# Mutating a nanobody against a probable nicotinate-nucleotide adenylyltransferase

The target is a probable nicotinate-nucleotide adenylyltransferase from Thermotogae.

Target sequence: MSSNTDCRYGIFGGTFDPVHNGHLIVATTALEALGLDKLYVVPAYVQPLKAGRSVAEFRIRLEWLQRSFCGNERIEVSAVESQFDSYSYTLLTVEHYSRLHDSKPFLLIGADSLKSFDRWYRYRQLLNSANLAVYPRNGIDISCELQRLGISSGFSVLSEVPVVEISSSVIRKRCSAGLSLNGFVPCVISDEVYQHYKK

Starting nanobody, numbered sequentially along the chain: QVQLVESGGGLVQAGGSLRLSCAASRSIFRIGAMGWYRQAPGKQRELVADIFINGRTDYADSVKGRFTIARDNAKNTAYLQMNSLKPEDTAVYYCNAHGPSDGLPALWGQGTQVTVSS

Modelled complex:
């Protein structure tokens, strides 16, 4: 068992509303490409004021993640953002695990997230606190976005991770249209996901 | 539209005090964090202090013990009490606000000049 100070680890954040097979592929291939000992999958905490109208409750999204990532000892689903009392800032998650491991994480983000990265809470401090690992998304020029953000070091481009064109919004649309989720979400959660979003 | 309205800057002698305020007018989303950054000539913008909706605070090391941040959640307003001011505190101070999660638009004020004379 390695010490916390020797652990090479990543953080994969998102809303996961719902989680889908694209997330699983990204998590698996990024873990391999970065040589990670551990990957934390971290759902954003969102208060359920209107969760049934726009975002599934945190408890439900967490449970779907736990069932979807079952079977990989190096992947851990984390509820840590529920401890932040009504907000979900990635910097706080990074700080939590940096203290635990006494080292910086790799922070996994999709290329599409680069477009708004400079709006993230204390994004410059976040860049100093984590090794940014960007996986490809359709139609996004990663080099162009990094240049626009002024990011010249402290990042990895994960070209080995497949471009996966599945999104949570596509899943939700398929549910409301009565279309199959086969191949889109893990079978273990498919019926629950369908029943949740079919309304 | 949503704007941040800043006030309270000016010129003060070293050792003096100033109080900055920042109000988020007509916000369409809940403000999870508010705070100040500052930028001295020729330097990068740096965090001074912020405060979360639950009252938790965070301060830059250079201002701990001298500055105090507070917020009035009902008014979406934050206040920065700056005591024992030093010439090194001279900068443009920018108010900043964020929604409850990453990816929502960050709000920035236009900045207010604070000048501390020796």
């Amino acid at each position: 068992m390695s010490s916390n100070t020797d652990c090479r680890y990543g953080i994969f954040g998102g809303t996961f509303d719902p989680v889908h097979n694209g997330h699983l592929i990204v998590a698996t291939t990024a873990l391999e490409a970065l040589g990670l000992d551990k990957l934390y999958v971290v759902p954003a905490y969102v208060q359920p004021l209107k969760a049934g109208r726009s975002v599934a409750e945190f408890r439900i999204r967490l449970e779907w993640l736990q069932r979807s990532f079952c079977g990989n000892e190096r992947i851990e689903v984390s509820a840590v953002e529920s401890q932040f009392d009504s907000y979900s800032y990635t910097l706080l998650t990074v700080e939590h695990y940096s203290r635990l491991h006494d080292s910086k994480p790799f922070l996994l983000i999709g290329a599409d997230s680069l477009k708004s990265f400079d709006r993230w809470y204390r994004y410059r401090q976040l860049l100093n606190s984590a090794n940014l690992a960007v996986y490809p998304r359709n139609g996004i020029d990663i080099s162009c976005e990094l240049q626009r953000l002024g990011i010249s070091s402290g990042f990895s481009v994960l070209s080995e991770v497949p471009v996966v064109e599945i999104s949570s919004s596509v899943i939700r649309k398929r549910c409301s249209a009565g279309l199959s989720l086969n191949g889109f979400v893990p079978c273990v959660i498919s019926d629950e996901v369908y029943q949740h979003y079919k309304k | 539209q949503v704007q941040l309205v800043e006030s309270g800057g000016g010129l003060v002698q070293a050792g003096g005090s100033l109080r900055l305020s920042c109000a988020a007018s007509r916000s369409i989303f809940r403000i999870g964090a508010m705070g100040w950054y500052r930028q001295a000539p020729g330097k990068q913008r740096e965090l001074v202090a912020d405060i979360f909706i639950n009252g938790r605070t965070d301060y830059a090391d250079s201002v701990k013990g001298r500055f105090t941040i507070a917020r009035d959640n009902a008014k979406n307003t934050a206040y920065l009490q700056m005591n024992s001011l030093k010439p090194e505190d001279t900068a443009v101070y920018y108010c900043n606000a964020h929604g409850p999660s990453d990816g929502l638009p960050a709000l920035w004020g236009q900045g207010t000049q604070v000048t501390v004379s020796s």

All structures and binding effects described here are computed predictions, not measurements.

## Asn54Leu

The nanobody's Asn54, in CDR2, only grazes the target's Asp85 and Tyr87. Is the Asn54Leu candidate predicted to bind less well than the starting design?

No, it is predicted to bind far better, and it becomes the parent for the next candidate. Leu54 nestles against the target's Tyr45, Asp85, Ser86 and Tyr87, while the binder's Arg56 gains contact with the target's Phe84 and Asp85. A branched, nonpolar side chain probably covers this tyrosine-lined patch better than a small amide does.

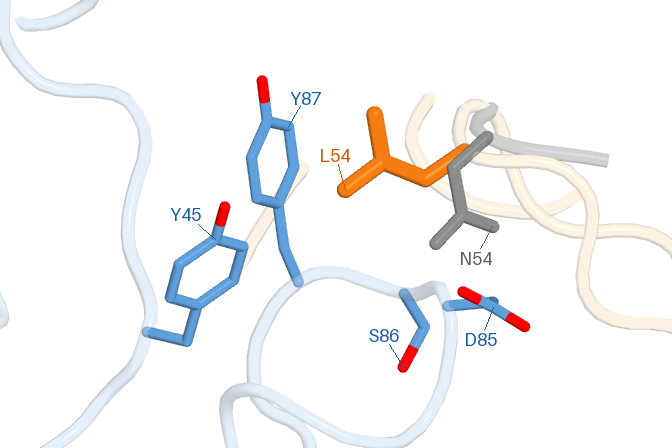
Asn54Leu beside the target's Tyr45, Asp85, Ser86 and Tyr87, with the old binder laid onto the new pose, the old side chain gray, the new one orange and target residues blue. Here and below, any dashes link polar atoms that lie close in one sampled model; the text follows the consensus of the predictions, so the two can differ.

## Gly99Pro and Ser101Thr

In CDR3, the backbone of Gly99 hydrogen-bonds to the target's Tyr89, and Ser101 brushes the target's Ser88 and Tyr89. Is there a predicted binding penalty from Gly99Pro with Ser101Thr?

Yes, there is a penalty, so the parent stays. Pro99 keeps the hydrogen bond and Thr101 reaches the target's Val46, but the binder's Phe52 and Arg56 leave the target's Ser86 and Phe84, respectively. A stiffer CDR3 may shift how CDR2 sits, though this pair cannot show which mutation is responsible.

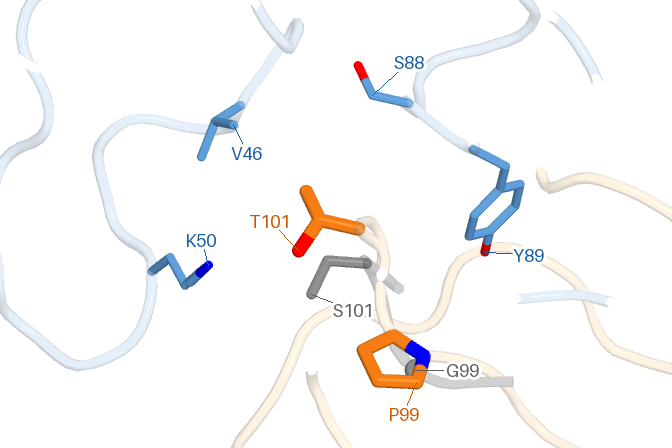
Gly99Pro and Ser101Thr with the target's Val46, Lys50, Ser88 and Tyr89.

## Asp50Glu and Asp58Thr

In CDR2, Asp50 lies against the target's Tyr121 and hydrogen-bonds to it, while Asp58 hardly reaches the target's Leu92. With Asp50Glu and Asp58Thr, is the binder expected to become less sticky?

Yes, much less sticky, and both mutations are dropped. Glu50 keeps the Tyr121 contacts and adds a salt bridge to the target's Arg122, while Thr58 finds no lasting partner. The binder's Arg56 comes away from the target's Phe84 and Leu92. The longer acid may disturb the fit, or the lost charge at position 58 may matter.

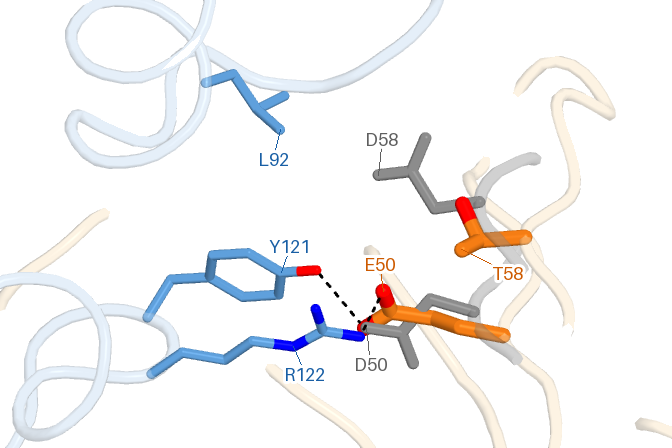
Asp50Glu and Asp58Thr with the target's Leu92, Tyr121 and Arg122.

## Gly99Pro

Gly99, the CDR3 residue whose backbone bonds to the target's Tyr89, now changes alone. Does the Gly99Pro candidate bind less well than the parent in the model?

Yes, far less well, and the parent is kept. The hydrogen bond survives, but the binder's Asp50 stops resting against the target's Tyr121, and its Arg56 leaves the target's Phe84 and Asp85. Proline restricts the backbone, and with this parent's surrounding residues that seems to unsettle contacts elsewhere.

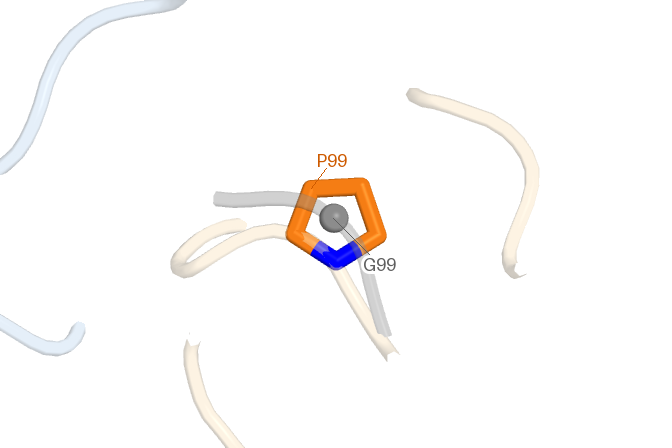
Gly99Pro, with no target residue close enough to be drawn.

## Leu104Gly

Leu104, in CDR3, makes only glancing contact with the target's Arg119. Does Leu104Gly carry a computed binding penalty?

It brings a bonus instead, and this candidate becomes the parent. Gly104 is just as loosely engaged with Arg119, so direct contacts do not explain the gain. Glycine may let the loop relax. The binder's Arg56 also no longer sits near the target's Arg99, which could ease repulsion between like charges.

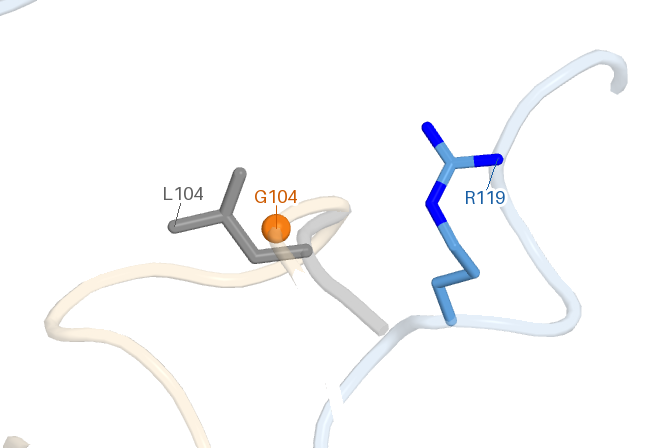
Leu104Gly next to the target's Arg119.

## Leu54Met

Leu54, in CDR2, fits against the target's Tyr45, Asp85, Ser86 and Tyr87. Is Leu54Met predicted to make the binder less sticky?

Yes, by a wide margin, so leucine stays. Met54 retains only Asp85, and the binder's Arg56 loses its hydrogen bonds to the backbone of the target's Phe84 and Asp85. Methionine is also nonpolar, but it is unbranched and flexible, which suggests that shape matters here.

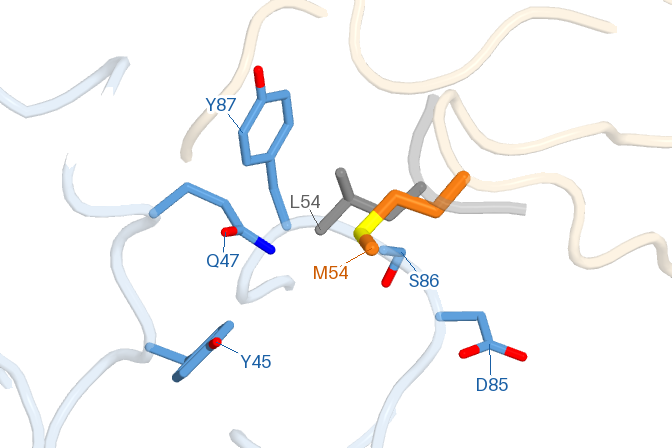
Leu54Met among the target's Tyr45, Gln47, Asp85, Ser86 and Tyr87.

## His98Lys

His98, in CDR3, rests against the target's Tyr121. Is the His98Lys candidate expected to bind less well than the parent?

Yes, much less well, and histidine is retained. Lys98 touches the target's Tyr89 and Tyr121 and hydrogen-bonds to the backbone of its Arg119. However, the binder's Leu54 loses the target's Tyr45, Ser86 and Tyr87. The longer, charged side chain may gain its local contacts by pulling CDR2 out of place.

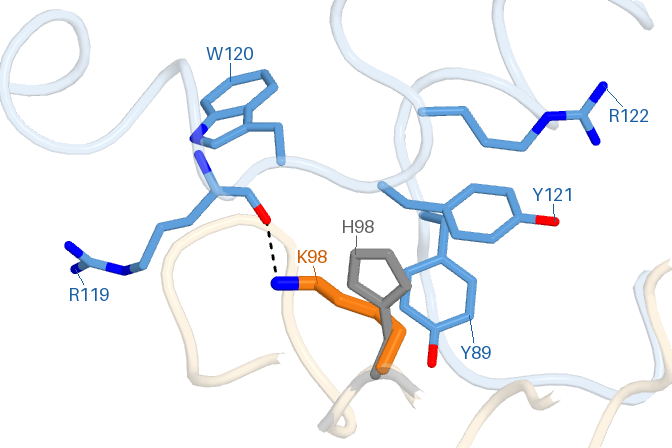
His98Lys with the target's Tyr89, Arg119, Trp120, Tyr121 and Arg122.

## Leu54Pro and Asp102Ser

Leu54 covers the target's Tyr45 and Asp85 to Tyr87. In CDR3, Asp102 lies against the target's Tyr89 and Trp120 and hydrogen-bonds to its Thr90 and the Tyr121 backbone. Any predicted penalty from Leu54Pro with Asp102Ser?

Yes, a large one, and neither is carried forward. Pro54 reaches only Asp85. Ser102 still bonds to Thr90 and Tyr121 and touches Trp120, but gives up Tyr89. Both replacements are smaller and cover less of the target, so either could contribute.

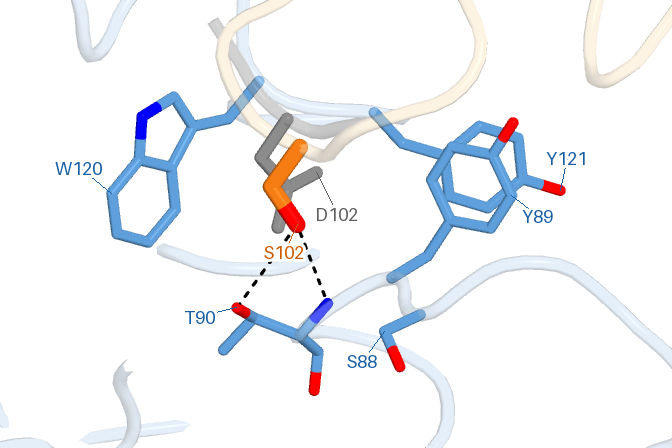
Asp102Ser with the target's Ser88, Tyr89, Thr90, Trp120 and Tyr121.

## Ala33Val and Gly99Pro

Ala33, in CDR1, just skims the target's Tyr89, the residue that bonds to the binder's Gly99 backbone. With Ala33Val and Gly99Pro, does the modelled binder become less sticky?

No, it becomes stickier, and both mutations pass into the new parent. Val33 presses against the target's Tyr89 and Tyr121, Pro99 keeps the backbone bond, and the binder's His98 gains a hydrogen bond to the Tyr121 backbone. Valine plausibly fills space beside the aromatic rings. Gly99Pro alone fared badly before Gly104 was present, so its effect may depend on its neighbors, and the credit here belongs to the pair.

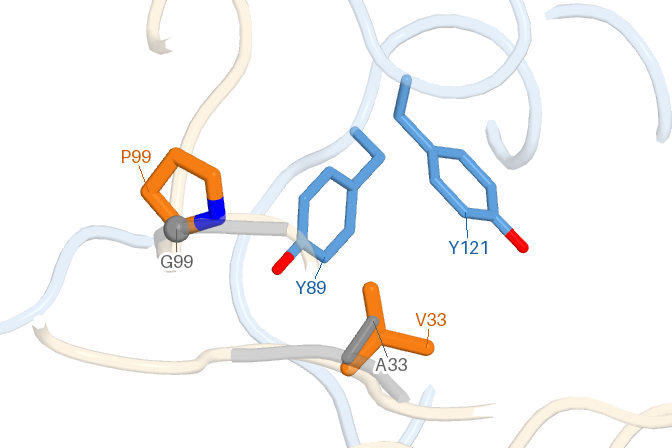
Ala33Val and Gly99Pro with the target's Tyr89 and Tyr121.

## Phe52Leu and Leu54Ile

In CDR2, Phe52 contacts the target's Ser86, Tyr89, Leu92 and Tyr121, while Leu54 covers the target's Tyr45 and Asp85 to Tyr87. Is the candidate with Phe52Leu and Leu54Ile predicted to bind less well than the parent?

Yes, far less well, so the parent stands. Leu52 only skims the target, Ile54 keeps just Asp85, and the binder's Arg56 loses its hold on Asp85 and Leu92. The missing ring, isoleucine's branch closer to the backbone, or both could spoil the fit.

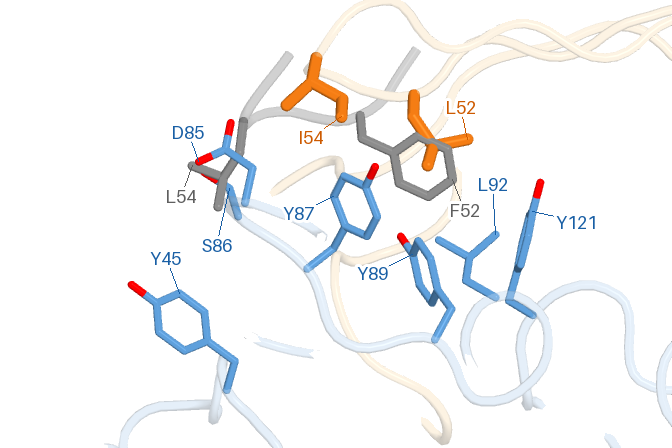
Phe52Leu and Leu54Ile with the target's Tyr45, Asp85, Ser86, Tyr87, Tyr89, Leu92 and Tyr121.

## Pro99Ser and Gly104Ser

In CDR3, Pro99 bonds through its backbone to the target's Tyr89, and Gly104 grazes the target's Arg119. Is a binding penalty expected from Pro99Ser with Gly104Ser?

Yes, a heavy one, and both are discarded. The serines make the same contacts as the residues they replace, so contacts offer no explanation. Proline and glycine have unusual backbone preferences, and losing either may alter the loop's favored shape.

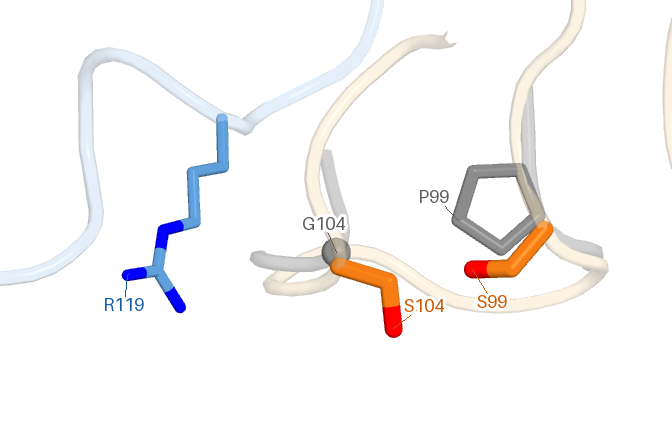
Pro99Ser and Gly104Ser with the target's Arg119.

## Arg56Tyr and Gly104Tyr

Arg56, in CDR2, lies along the target's Asp85 and Leu92 and shares a backbone-to-backbone hydrogen bond with Asp85. Gly104, in CDR3, lightly meets the target's Arg119. Do Arg56Tyr and Gly104Tyr make the binder less sticky in the prediction?

Yes, far less sticky, and the parent is unchanged. The candidate has no reliably predicted binding position, so its contacts cannot be interpreted. Either bulky ring might obstruct the fit, but that is conjecture.

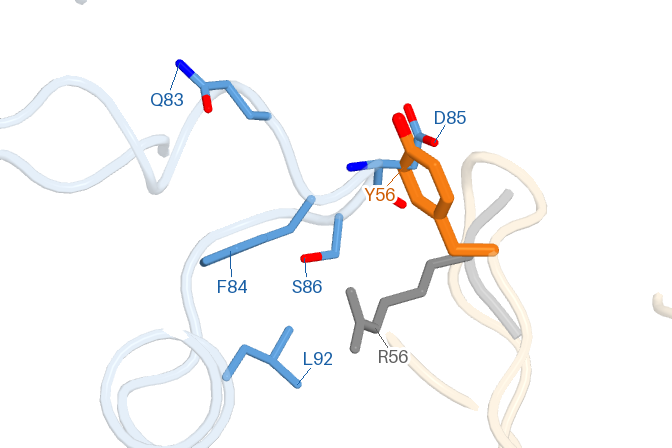
Arg56Tyr with the target's Gln83, Phe84, Asp85, Ser86 and Leu92, the candidate laid onto the parent's pose.

## Phe52Leu

Phe52, which spans the target's Ser86, Tyr89, Leu92 and Tyr121 from CDR2, now changes alone. Is the Phe52Leu candidate computed to bind less well than the parent?

Yes, much less well, so phenylalanine remains. Leu52 holds only Leu92. The binder's Leu54 also slips off the target's Ser86 and Tyr87, and its Arg56 loses the backbone bond to Asp85. The broad ring probably both fills this space and steadies the neighboring CDR2 residues.

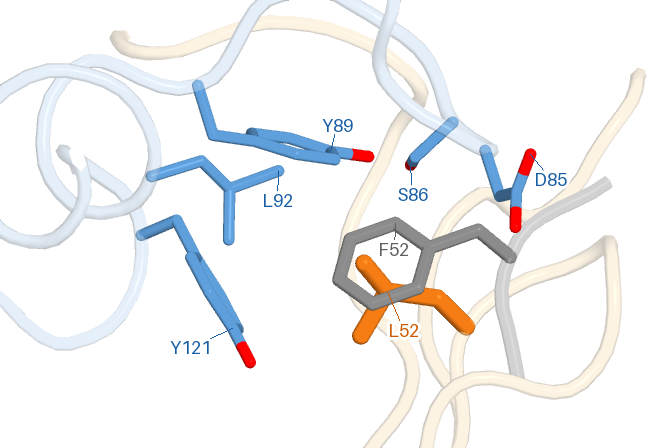
Phe52Leu with the target's Asp85, Ser86, Tyr89, Leu92 and Tyr121.

## Asp102Met

Asp102, in CDR3, sits against the target's Tyr89 and Trp120, with hydrogen bonds to the Thr90 side chain and the backbones of Thr90 and Tyr121. Any modelled binding penalty from Asp102Met?

Yes, a severe one, and aspartate is kept. Met102 touches only Trp120, and the binder's Gly103 loses its backbone bond to the target's Arg119. Despite the aromatic surroundings, this site appears to need a compact hydrogen-bond acceptor, a role methionine fills poorly.

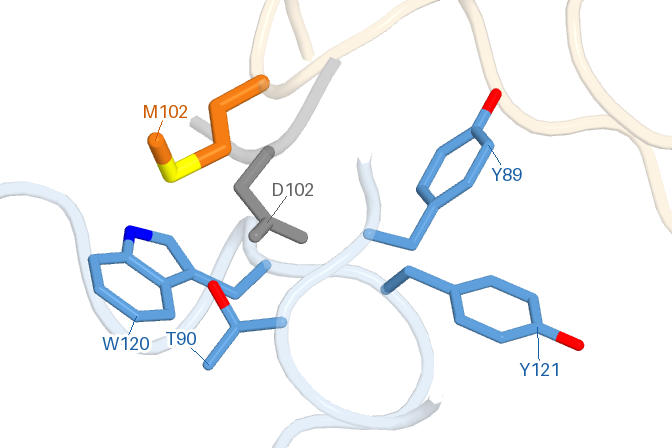
Asp102Met with the target's Tyr89, Thr90, Trp120 and Tyr121.

## Leu54Gly

Leu54, in CDR2, still occupies the target's patch of Tyr45, Asp85, Ser86 and Tyr87. With Leu54Gly, is the binder predicted to become less sticky?

Yes, much less sticky, and the mutation is dropped. Gly54 merely brushes Tyr87, and the binder's Arg56 lets go of Asp85. Without a side chain, the position presumably leaves the patch uncovered and CDR2 less firmly seated.

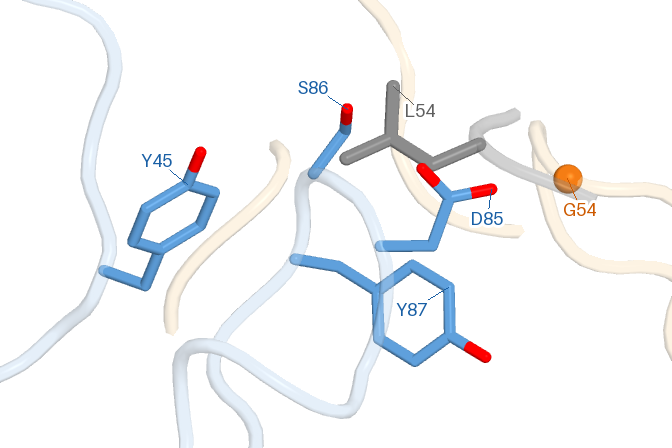
Leu54Gly with the target's Tyr45, Asp85, Ser86 and Tyr87.

## The resulting nanobody

The best design carries Ala33Val, Asn54Leu, Gly99Pro and Leu104Gly. It is predicted to bind far better than the starting nanobody, with a confidently modelled interface.

Final sequence: QVQLVESGGGLVQAGGSLRLSCAASRSIFRIGVMGWYRQAPGKQRELVADIFILGRTDYADSVKGRFTIARDNAKNTAYLQMNSLKPEDTAVYYCNAHPPSDGGPALWGQGTQVTVSS

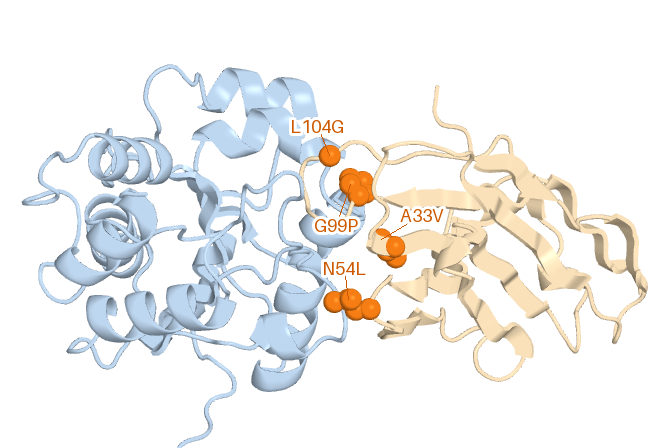
The whole final complex, with the target pale blue, the binder pale orange and the side chains that differ from the start as orange spheres.

## What this target wants from a binder

The interface centers on the target's Asp85 to Leu92 and Arg119 to Arg122, stretches rich in aromatic rings and accessible backbone. In the binder's CDR2, the predictions favor leucine at 54 against the target's Tyr45 and Tyr87, and a phenylalanine ring at 52 against its Tyr89 and Tyr121. Every replacement of Leu54, alone or paired, covers less of its patch. The binder's Asp50 and Arg56 add hydrogen bonds to the target's Tyr121 and Asp85, though neither is tested alone.

In CDR3, the predictions favor a short, hydrogen-bonding aspartate at 102 beside the target's Thr90, histidine over lysine at 98, and glycine over leucine at 104. Proline at 99 is favored only in the company of Gly104 and CDR1's Val33, whose small nonpolar side chain meets the target's Tyr89 and Tyr121.

The predictions argue against shrinking position 52, putting a nonpolar chain at 102, or assuming that similar hydrophobic residues are interchangeable at 54. They also discourage trading CDR2's close fit for a salt bridge to the target's Arg122, since every candidate that gains one is predicted to bind far less well than its parent.